Changes to an antibody Fv against an ABM domain protein

The target was an ABM domain-containing protein from Campylobacterota.

Target sequence: MVYCIAEFKAKKGKEDELFNILKALETSTHEENGCIQYKVMRKIESPFAEGEHYGIVFNEIWESKEIFETHCQMPYIVQFFQQQCLDKSGLVEKWNVNLFE

Starting Fv, numbered sequentially along each chain: VH: QVQLVQSGAEVKKPGSSVKVSCKASGGTLIIHTVGWVRQAPGQGLEWVGSVFALFSITNYARKFQGRVTITADKSSNIAYMELTSLRFEDTAVYYCARAMPLSPDSKRPYYYSGFDVWGQGTTVTVSS VL: QSALTQPPSASGSPGQSVTISCTGTYNDGRGFKPVSWYQQHAGKVPKLMIFEDSKRPSGVPDRFSGSKSGNTASLTVSGLQAEDEADYYCSSPTYPPRTLVFGGGTKLTVL

Computed backbone of the complex, before any changes:
């Protein structure tokens, strides 16, 4: 089991649009072999939270690290990163992907 | 239009290491798999390993596992292959190559869609 | 790692068709195994001729065709020309996932 927290911070005024784009990745990702969970979530108010939050999180569970790495190379995942994270016209200000066991 | 330019030829002694560079121009490596393929004199093509640059995901042929490190520097658009504990049989031309982009409509894992752009090759000679 | 088996040589006369085989375990239930074909003239870098079993990159003549059936992939060169004399290599993903193998190569001679 590998657990992934993928954080995305939208550019100013773009959070709703980015959330919808990220939500659209769920359908194809759920069809991938070894995807146990793949859910985009939006931060809500929390009295326990401290520091900066990116605002949008994927909560992911994969059968193995190798399966997660295969997911990272799926064309629709690569296209999302190219268009939204790497292109200066994209909606993502910053992102961070962490793995847990 | 994309070109891959590799570092120059190397002459190394057994037991030493070599690091070959592969710089892309006219396009990016960051969203691509970069493979390293070698060819010993008079021999066929042999895959050494690859890196998917965006996430630094690497895979190596079993025979090189433990001796090879393949990396990519996203900011400079350069990939590297380092081979350690050199042996006489490591004498070869080492190519870098870029895999073709996958179609966004594909539901299949990105393994290798074919290497459509090749570097000029780097001759590594291991001699005492 | 799994081998791809090619004949060491093949030959034909100008205008004929030649087929080069690449035998491997393409249909073993372990996922997608696209076959690529490369042409290499002596002293030159390899050139991609076929990818994903049968697709041609831009600039590759349609007299080069690829197919795959069962455990055999094939490169067919029709209308053979003198410049087709080269070494030809197949490649495909293998197990474990995201690893790759090349065939041993076939020297094509144009008689």
């Amino acid at each position: 089991m590998v657990y992934c927290i993928a954080e995305f911070k939208a550019k100013k005024g773009k959070e709703d649009e980015l959330f919808n784009i990220l939500k659209a990745l769920e359908t194809s990702t759920h069809e991938e072999n070894g995807c146990i969970q793949y859910k985009v979530m939006r931060k809500i108010e929390s009295p326990f939270a401290e520091g900066e939050h990116y605002g949008i999180v994927f909560n992911e569970i994969w059968e193995s690290k190798e399966i997660f790495e295969t997911h990272c190379q799926m064309p629709y995942i690569v296209q999302f990163f190219q268009q939204q994270c790497l292109d200066k016209s994209g909606l993502v200000e910053k992102w961070n992907v962490n793995l847990f066991e | 239009q994309v070109q891959l330019v590799q570092s120059g030829a190397e002459v190394k002694k057994p037991g030493s290491s070599v690091k070959v560079s592969c710089k892309a121009s006219g396009g990016t490596l960051i969203i691509h798999t970069v493979g390293w393929v070698r060819q010993a004199p008079g021999q066929g093509l042999e895959w050494v390993g690859s890196v998917f640059a965006l996430f630094s995901i690497t895979n190596y042929a079993r025979k090189f596992q433990g001796r090879v490190t393949i990396t990519a520097d996203k900011s400079s658009n350069i990939a590297y292959m380092e081979l350690t504990s050199l042996r006489f049989e490591d004498t070869a031309v080492y190519y870098c190559a870029r895999a073709m982009p996958l179609s966004p409509d594909s539901k299949r894992p990105y393994y290798y869609s074919g290497f459509d752009v090749w570097g000029q090759g780097t001759t590594v000679t291991v001699s005492s | 790692q799994s081998a791809l088996t090619q004949p060491p040589s093949a030959s034909g006369s100008p205008g004929q068709s030649v087929t080069i085989s690449c035998t491997g375990t393409y249909n073993d239930g372990r996922g997608f195994k696209p076959v690529s074909w490369y042409q290499q003239h002596a002293g030159k870098v390899p050139k991609l001729m076929i990818f994903e079993d049968s697709k041609r990159p831009s600039g590759v003549p349609d007299r080069f065709s690829g197919s795959k059936s069962g455990n055999t992939a094939s490169l067919t060169v029709s209308g053979l020309q003198a410049e087709d004399e080269a070494d030809y290599y197949c490649s495909s993903p293998t197990y474990p996932p995201r690893t790759l193998v090349f065939g041993g190569g076939t020297k094509l001679t144009v008689l």

All structures and effects on binding were computational predictions, not measurements.

The first design put glutamine in place of both heavy Leu54, which rested against target Phe81 and Leu86, and heavy Ser106, which grazed target Met74, Pro75 and Tyr76. With these changes, the Fv was predicted to bind far worse, and the starting sequence remained the baseline. No reliable pose emerged, but a polar amide probably suited the leucine's hydrophobic site poorly.

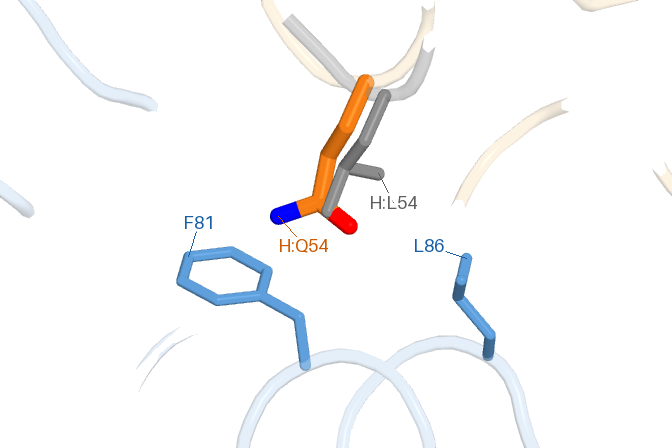
Glutamine in place of heavy Leu54 near target Phe81 and Leu86, with the old side chain gray, the new one orange and target residues blue. Throughout, dashed lines are the polar contacts of just the one model drawn; the text follows the consensus of the predictions, so the two can differ.

Next came arginine in place of heavy Phe55, which lay against target Cys72, Phe81 and Trp95, and serine in place of heavy Pro109, which contacted target Thr70. This variant showed greatly reduced predicted binding and was discarded. Its placement was uncertain, though burying a charge among aromatic rings was a plausible cost.

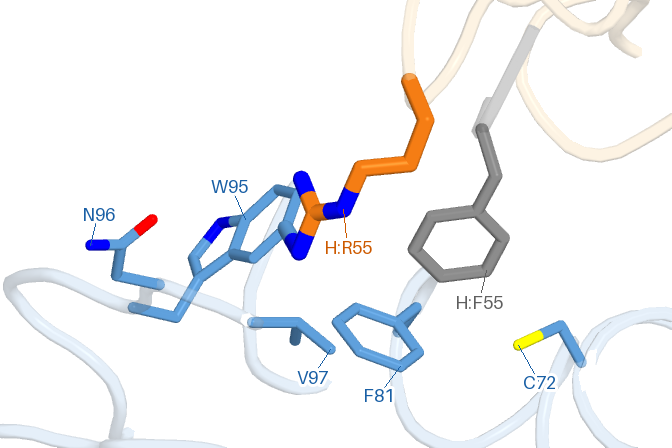
Arginine in place of heavy Phe55, near target Cys72, Phe81 and Trp95.

Glutamine was tried in place of heavy Pro101, which had no stable contact, with alanine in place of heavy Tyr110, which brushed target Gln73. The predicted effect was favorable, and both changes entered the baseline. Heavy Gln101 hydrogen-bonded to target Gln82, heavy Ala110 bonded backbone to backbone with target Gln73, and heavy Tyr111 replaced light Arg98 as a hydrogen-bond partner of target Thr70. Removing a rigid proline and a bulky ring may have let the loop, CDR-H3, settle closer.

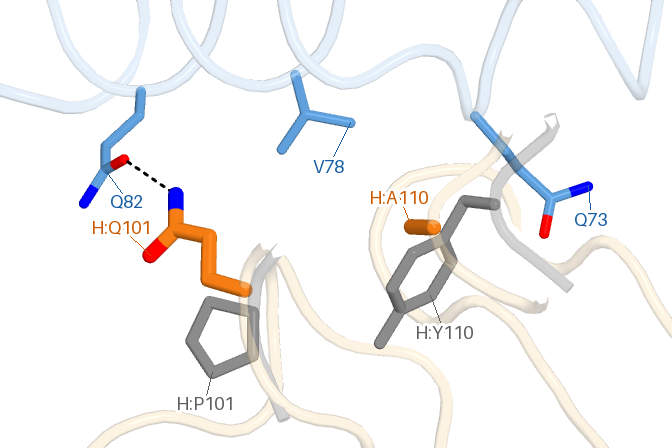
Alanine in place of heavy Tyr110 and glutamine in place of heavy Pro101, near target Gln73, Val78 and Gln82.

Methionine went in place of heavy Phe55, beside the target's aromatic pair, and isoleucine in place of heavy Leu102, which rested on target Pro75. So changed, the Fv was expected to bind worse, and the baseline stood. Both positions kept their partners, but heavy Tyr111 lost its hydrogen bond. Flexible methionine perhaps fitted less snugly than a flat ring.

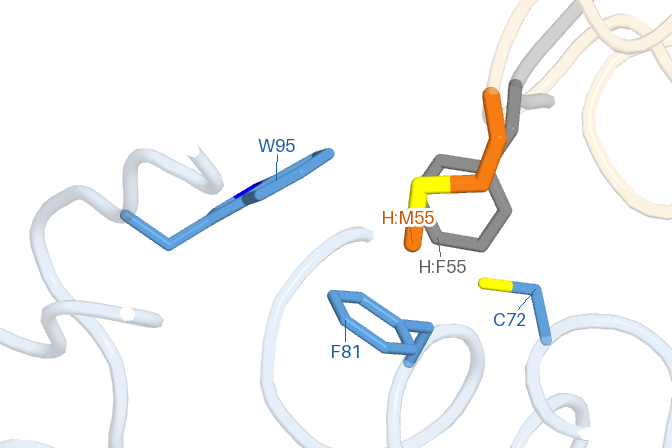
Methionine in place of heavy Phe55, near target Cys72, Phe81 and Trp95.

Two neighbors of target Pro75 were then enlarged, with phenylalanine in place of heavy Leu102 and tryptophan in place of heavy Ser106. The variant showed reduced computed binding and was dropped. The phenylalanine also reached target Val78, but heavy Pro109 and Tyr111 lost interactions with target Thr70, suggesting that the bulk displaced the loop.

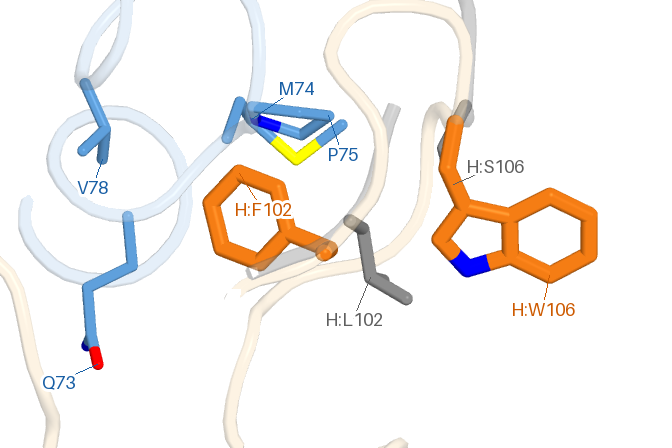
Phenylalanine in place of heavy Leu102 and tryptophan in place of heavy Ser106, near target Pro75 and Val78.

Another design put tryptophan in place of heavy Leu102 and isoleucine in place of heavy Ser103, both near target Pro75, and valine in place of heavy Lys107, which formed a salt bridge with target Glu31. The modelled effect was detrimental, and none was kept. The bridge vanished and the tryptophan only skimmed the surface, either of which could have contributed.

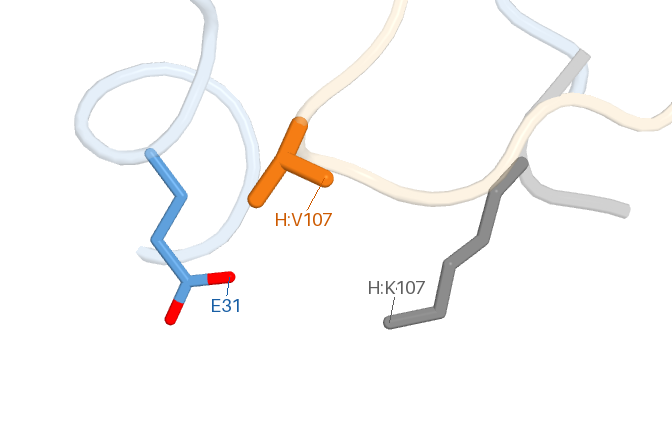
Valine in place of heavy Lys107, near target Glu31, with the old binder laid onto the new pose.

Leucine went in place of both heavy Phe52, which touched target Gln73 and Val78, and heavy Tyr111, which touched target Thr70 and Gln73. Lysine went in place of light Arg98, which paired with target Glu69. The Fv was then predicted to bind far worse, leaving the baseline unchanged. Heavy Leu52 missed target Val78, heavy Leu111 had no lasting contact, and the salt bridge disappeared. The shorter side chains probably lacked reach in this combination.

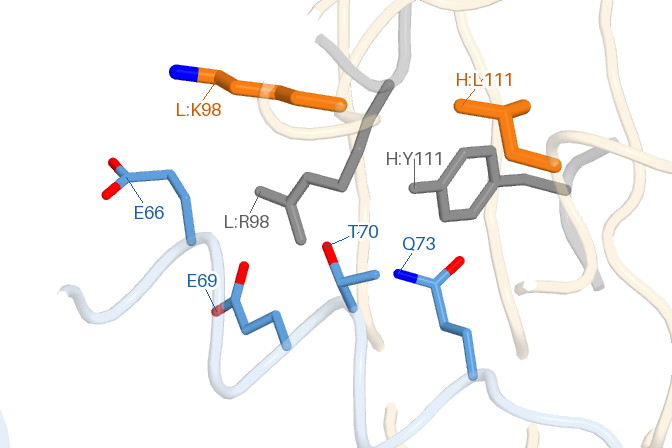
Lysine in place of light Arg98 and leucine in place of heavy Tyr111, near target Glu69, Thr70 and Gln73.

Leucine in place of heavy Ile57, which contacted target Glu69 and Gln73, accompanied tyrosine in place of the salt-bridging light Arg98. This variant showed roughly unchanged predicted binding and was not adopted. The leucine kept both contacts, while the tyrosine hydrogen-bonded to target Glu69, apparently compensating for the charge pair.

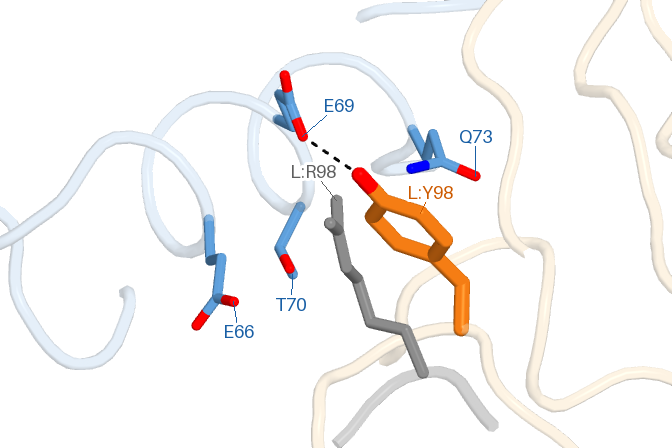
Tyrosine in place of light Arg98, near target Glu66, Glu69 and Thr70.

Valine was tried in place of heavy Gln101, the partner of target Gln82, with arginine in place of heavy Lys107, the partner of target Glu31. The computed effect was about neutral, so the baseline stayed. Valine lost the hydrogen bond, while arginine kept the salt bridge and added a bond to target Ser28, possibly an even trade.

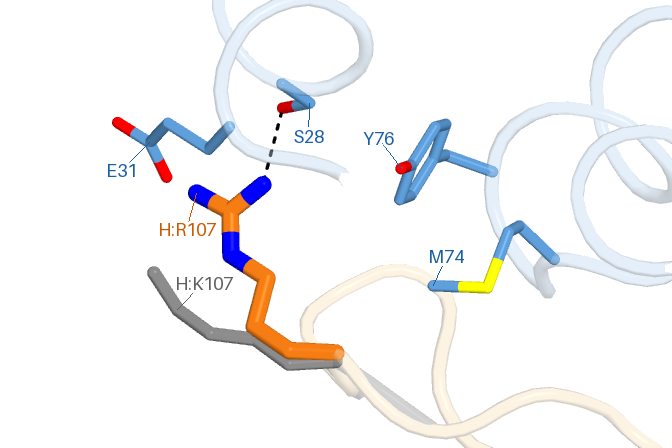
Arginine in place of heavy Lys107, near target Ser28 and Glu31.

The next design had isoleucine in place of heavy Arg108, which grazed target Met74 and Pro75, and histidine in place of light Arg98, which paired with target Glu69. With both, the Fv was predicted to bind better and became the baseline. The histidine gave up the salt bridge but lay against target Glu66 and Glu69 and hydrogen-bonded to Thr70. That broader fit may have helped, although the still peripheral isoleucine could also have mattered.

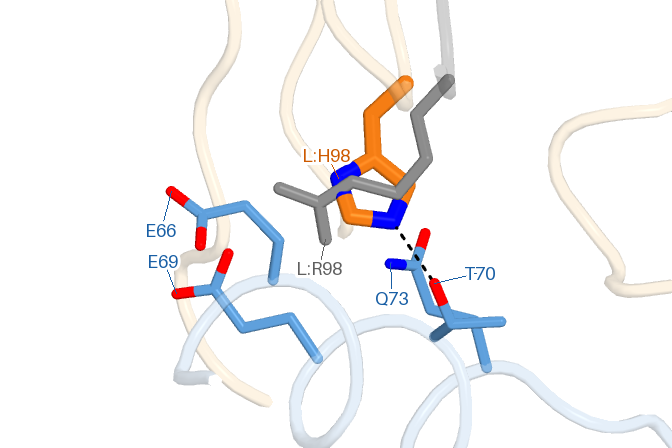
Histidine in place of light Arg98, near target Glu66, Glu69 and Thr70.

Histidine then went in place of heavy Phe55, against target Cys72, Phe81 and Trp95, and phenylalanine in place of heavy Leu102, against target Pro75. The variant showed sharply reduced modelled binding and was set aside. The histidine no longer met target Cys72, and heavy Gln101 lost its hydrogen bond. A smaller, polar ring likely suited this hydrophobic patch poorly, though heavy Phe102 had also appeared in an earlier setback.

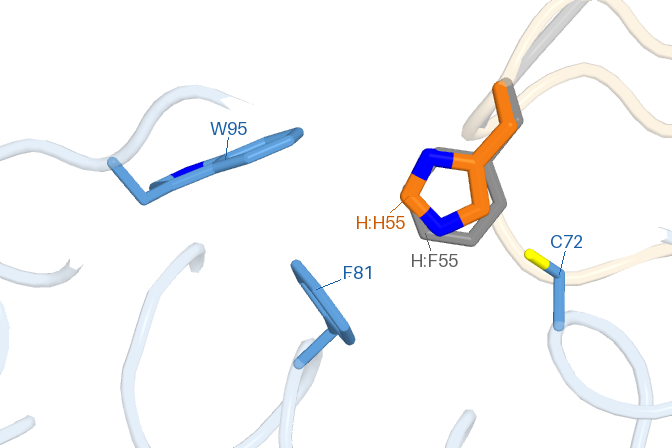
Histidine in place of heavy Phe55, near target Cys72, Phe81 and Trp95.

Aspartate in place of heavy Thr28, which had no stable contact, was combined with leucine in place of heavy Ile57 and lysine in place of light His98, both neighbors of target Glu69. The predicted effect was favorable, and all three were carried forward. The aspartate and leucine gained no contacts, whereas the lysine formed a salt bridge with target Glu69 and hydrogen-bonded to the Glu66 backbone. Light Arg30 also settled against target Thr70. Positive charge plausibly suited this acidic stretch of helix, although the same lysine had not rescued the design lacking heavy Phe52 and Tyr111.

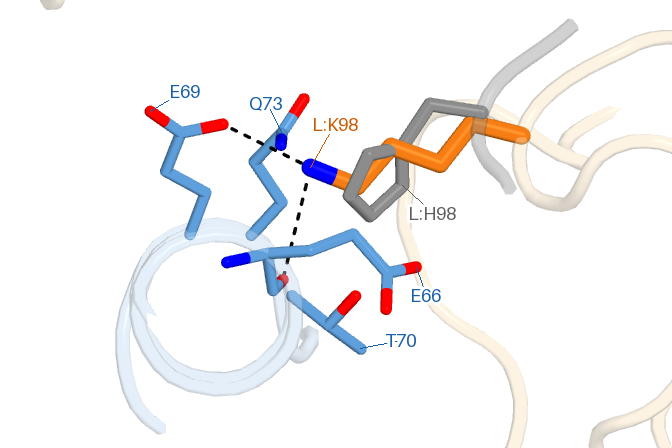
Lysine in place of light His98, near target Glu66, Glu69 and Thr70.

Tyrosine went in place of heavy Phe52, on target Gln73 and Val78; tryptophan in place of heavy Pro104, on target Tyr76 and Gln79; and aspartate in place of light Arg30, which bonded to target Glu66 and Thr70. With these, the Fv was expected to bind far worse, and the baseline held. Both aromatics kept their partners, but the aspartate disengaged and light Lys98 lost its salt bridge, suggesting repulsion between the new acid and the target's glutamates.

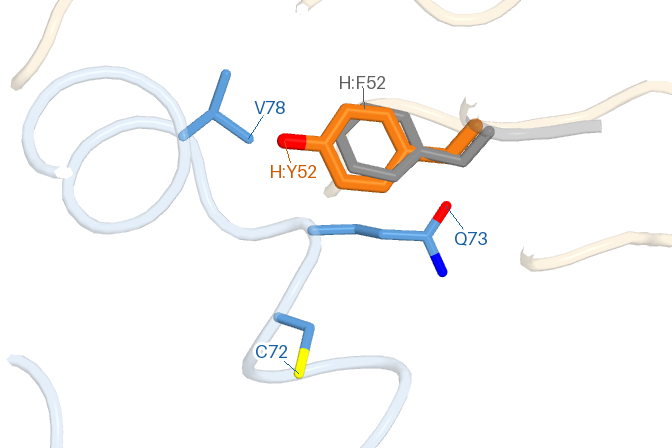
Tyrosine in place of heavy Phe52, near target Cys72, Gln73 and Val78.

Another design put tyrosine in place of both heavy Phe52 and Phe55, whose contacts included target Val78, Phe81 and Trp95, and arginine in place of heavy Tyr111, on target Thr70 and Gln73. The variant showed reduced predicted binding and was not retained. The arginine preserved the hydrogen bond to target Thr70, but the tyrosines lost those hydrophobic contacts and heavy Leu54 lost its packing too. The added hydroxyls probably disturbed this nonpolar cluster.

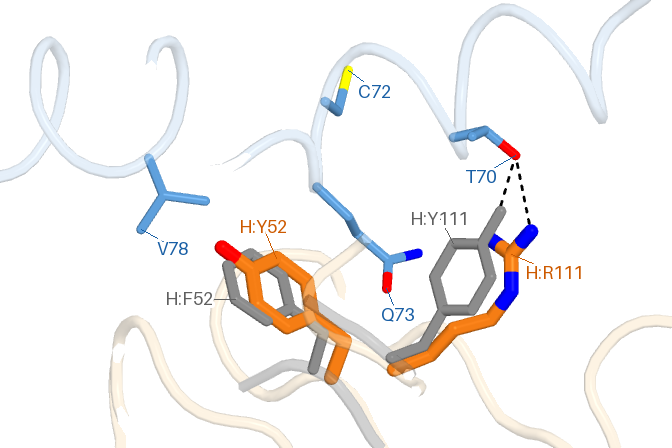
Arginine in place of heavy Tyr111 and tyrosine in place of heavy Phe52, near target Thr70, Gln73 and Val78.

Valine was tried in place of heavy Leu54, against target Phe81 and Leu86, with alanine in place of heavy Leu102, against target Pro75. The computed effect was detrimental, and neither was kept. The alanine held its contact, but the valine only brushed target Leu86, apparently too short to fill the site.

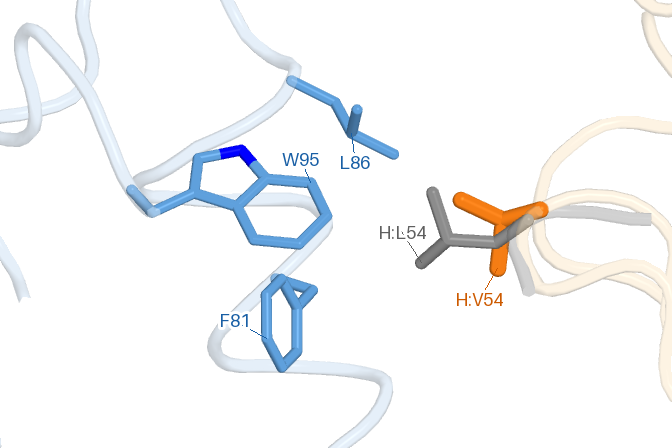
Valine in place of heavy Leu54, near target Phe81, Leu86 and Trp95.

Leucine went in place of heavy Ile30, on target Leu86; glutamate in place of heavy Gln101, bonded to target Gln82; and histidine in place of light Pro97, which grazed target Glu66. The Fv was then predicted to bind far worse, and the baseline remained. The leucine kept its contact, but the glutamate lost the hydrogen bond, the histidine had no stable partner, and light Arg30 left target Thr70. Since the heavy Val101 design had tolerated losing the same bond, the new charge or a reshaped light-chain loop seemed likelier causes.

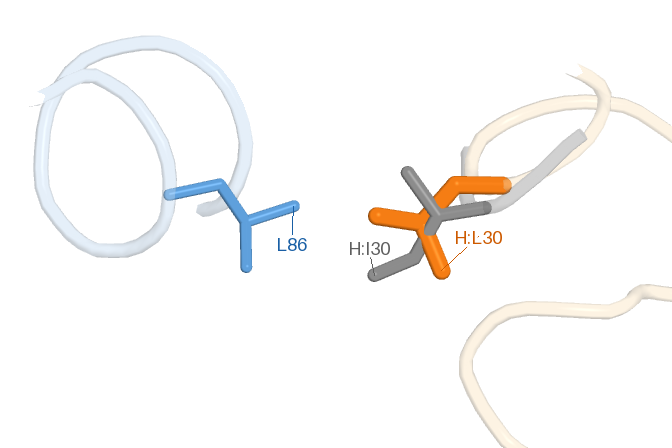
Leucine in place of heavy Ile30, near target Leu86.

Tyrosine in place of heavy Ser103 and aspartate in place of heavy Ser106, both beside target Pro75, accompanied lysine in place of heavy Ala110, which bonded to the target Gln73 backbone. This variant showed greatly reduced modelled binding and was discarded. The backbone bond survived, but the aspartate made only glancing contact, heavy Pro104 left target Tyr76, and heavy Gln101 and light Arg30 lost hydrogen bonds. Added bulk and charge may have shifted CDR-H3.

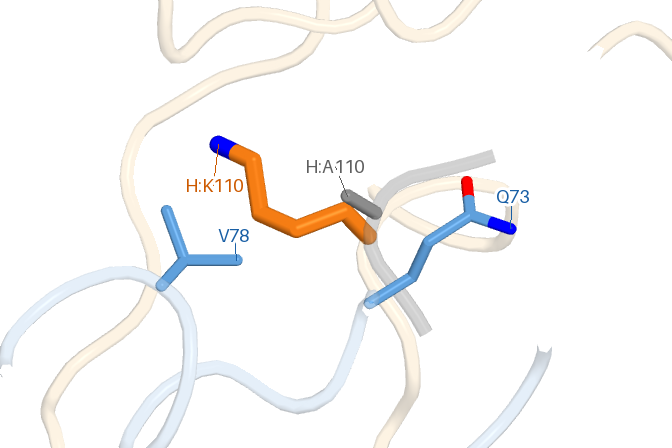
Lysine in place of heavy Ala110, near target Gln73 and Val78.

The best design carried heavy Asp28, Leu57, Gln101, Ile108 and Ala110 with light Lys98. It had a confidently modelled interface and was predicted to bind far better than the starting Fv.

Final sequence: VH: QVQLVQSGAEVKKPGSSVKVSCKASGGDLIIHTVGWVRQAPGQGLEWVGSVFALFSLTNYARKFQGRVTITADKSSNIAYMELTSLRFEDTAVYYCARAMQLSPDSKIPAYYSGFDVWGQGTTVTVSS VL: QSALTQPPSASGSPGQSVTISCTGTYNDGRGFKPVSWYQQHAGKVPKLMIFEDSKRPSGVPDRFSGSKSGNTASLTVSGLQAEDEADYYCSSPTYPPKTLVFGGGTKLTVL

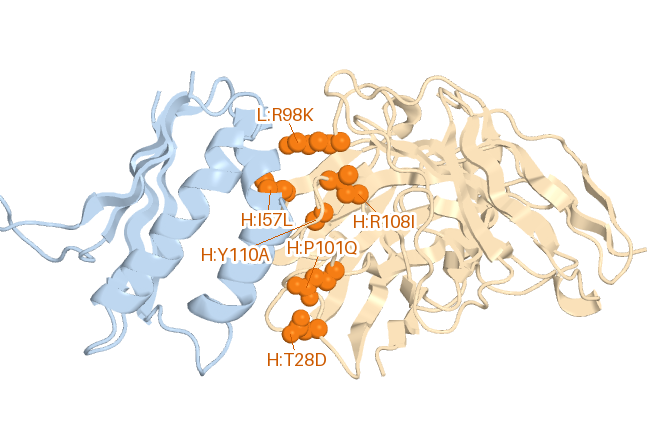
The final complex, with the target pale blue, the binder pale orange and side chains that differ from the start as orange spheres.

Because changes came in groups, preferences at single positions remained inferences. The predictions favored nonpolar side chains over target Cys72, Val78, Phe81, Leu86 and Trp95, supplied by heavy Phe52, Leu54 and Phe55. In CDR-H3 they favored designs with a small residue at heavy 110 and a hydrogen-bonding Tyr111 near target Gln73 and Thr70, an uncharged residue at heavy 101, leucine at heavy 102, and a positive charge at heavy 107 facing target Glu31. Light Arg30 and Lys98 complemented target Glu66 and Glu69, although light 98 also accepted hydrogen-bonding rings. The predictions disfavored polar or shortened side chains in the hydrophobic cluster, extra bulk around target Pro75, and negative charge facing the target's glutamates.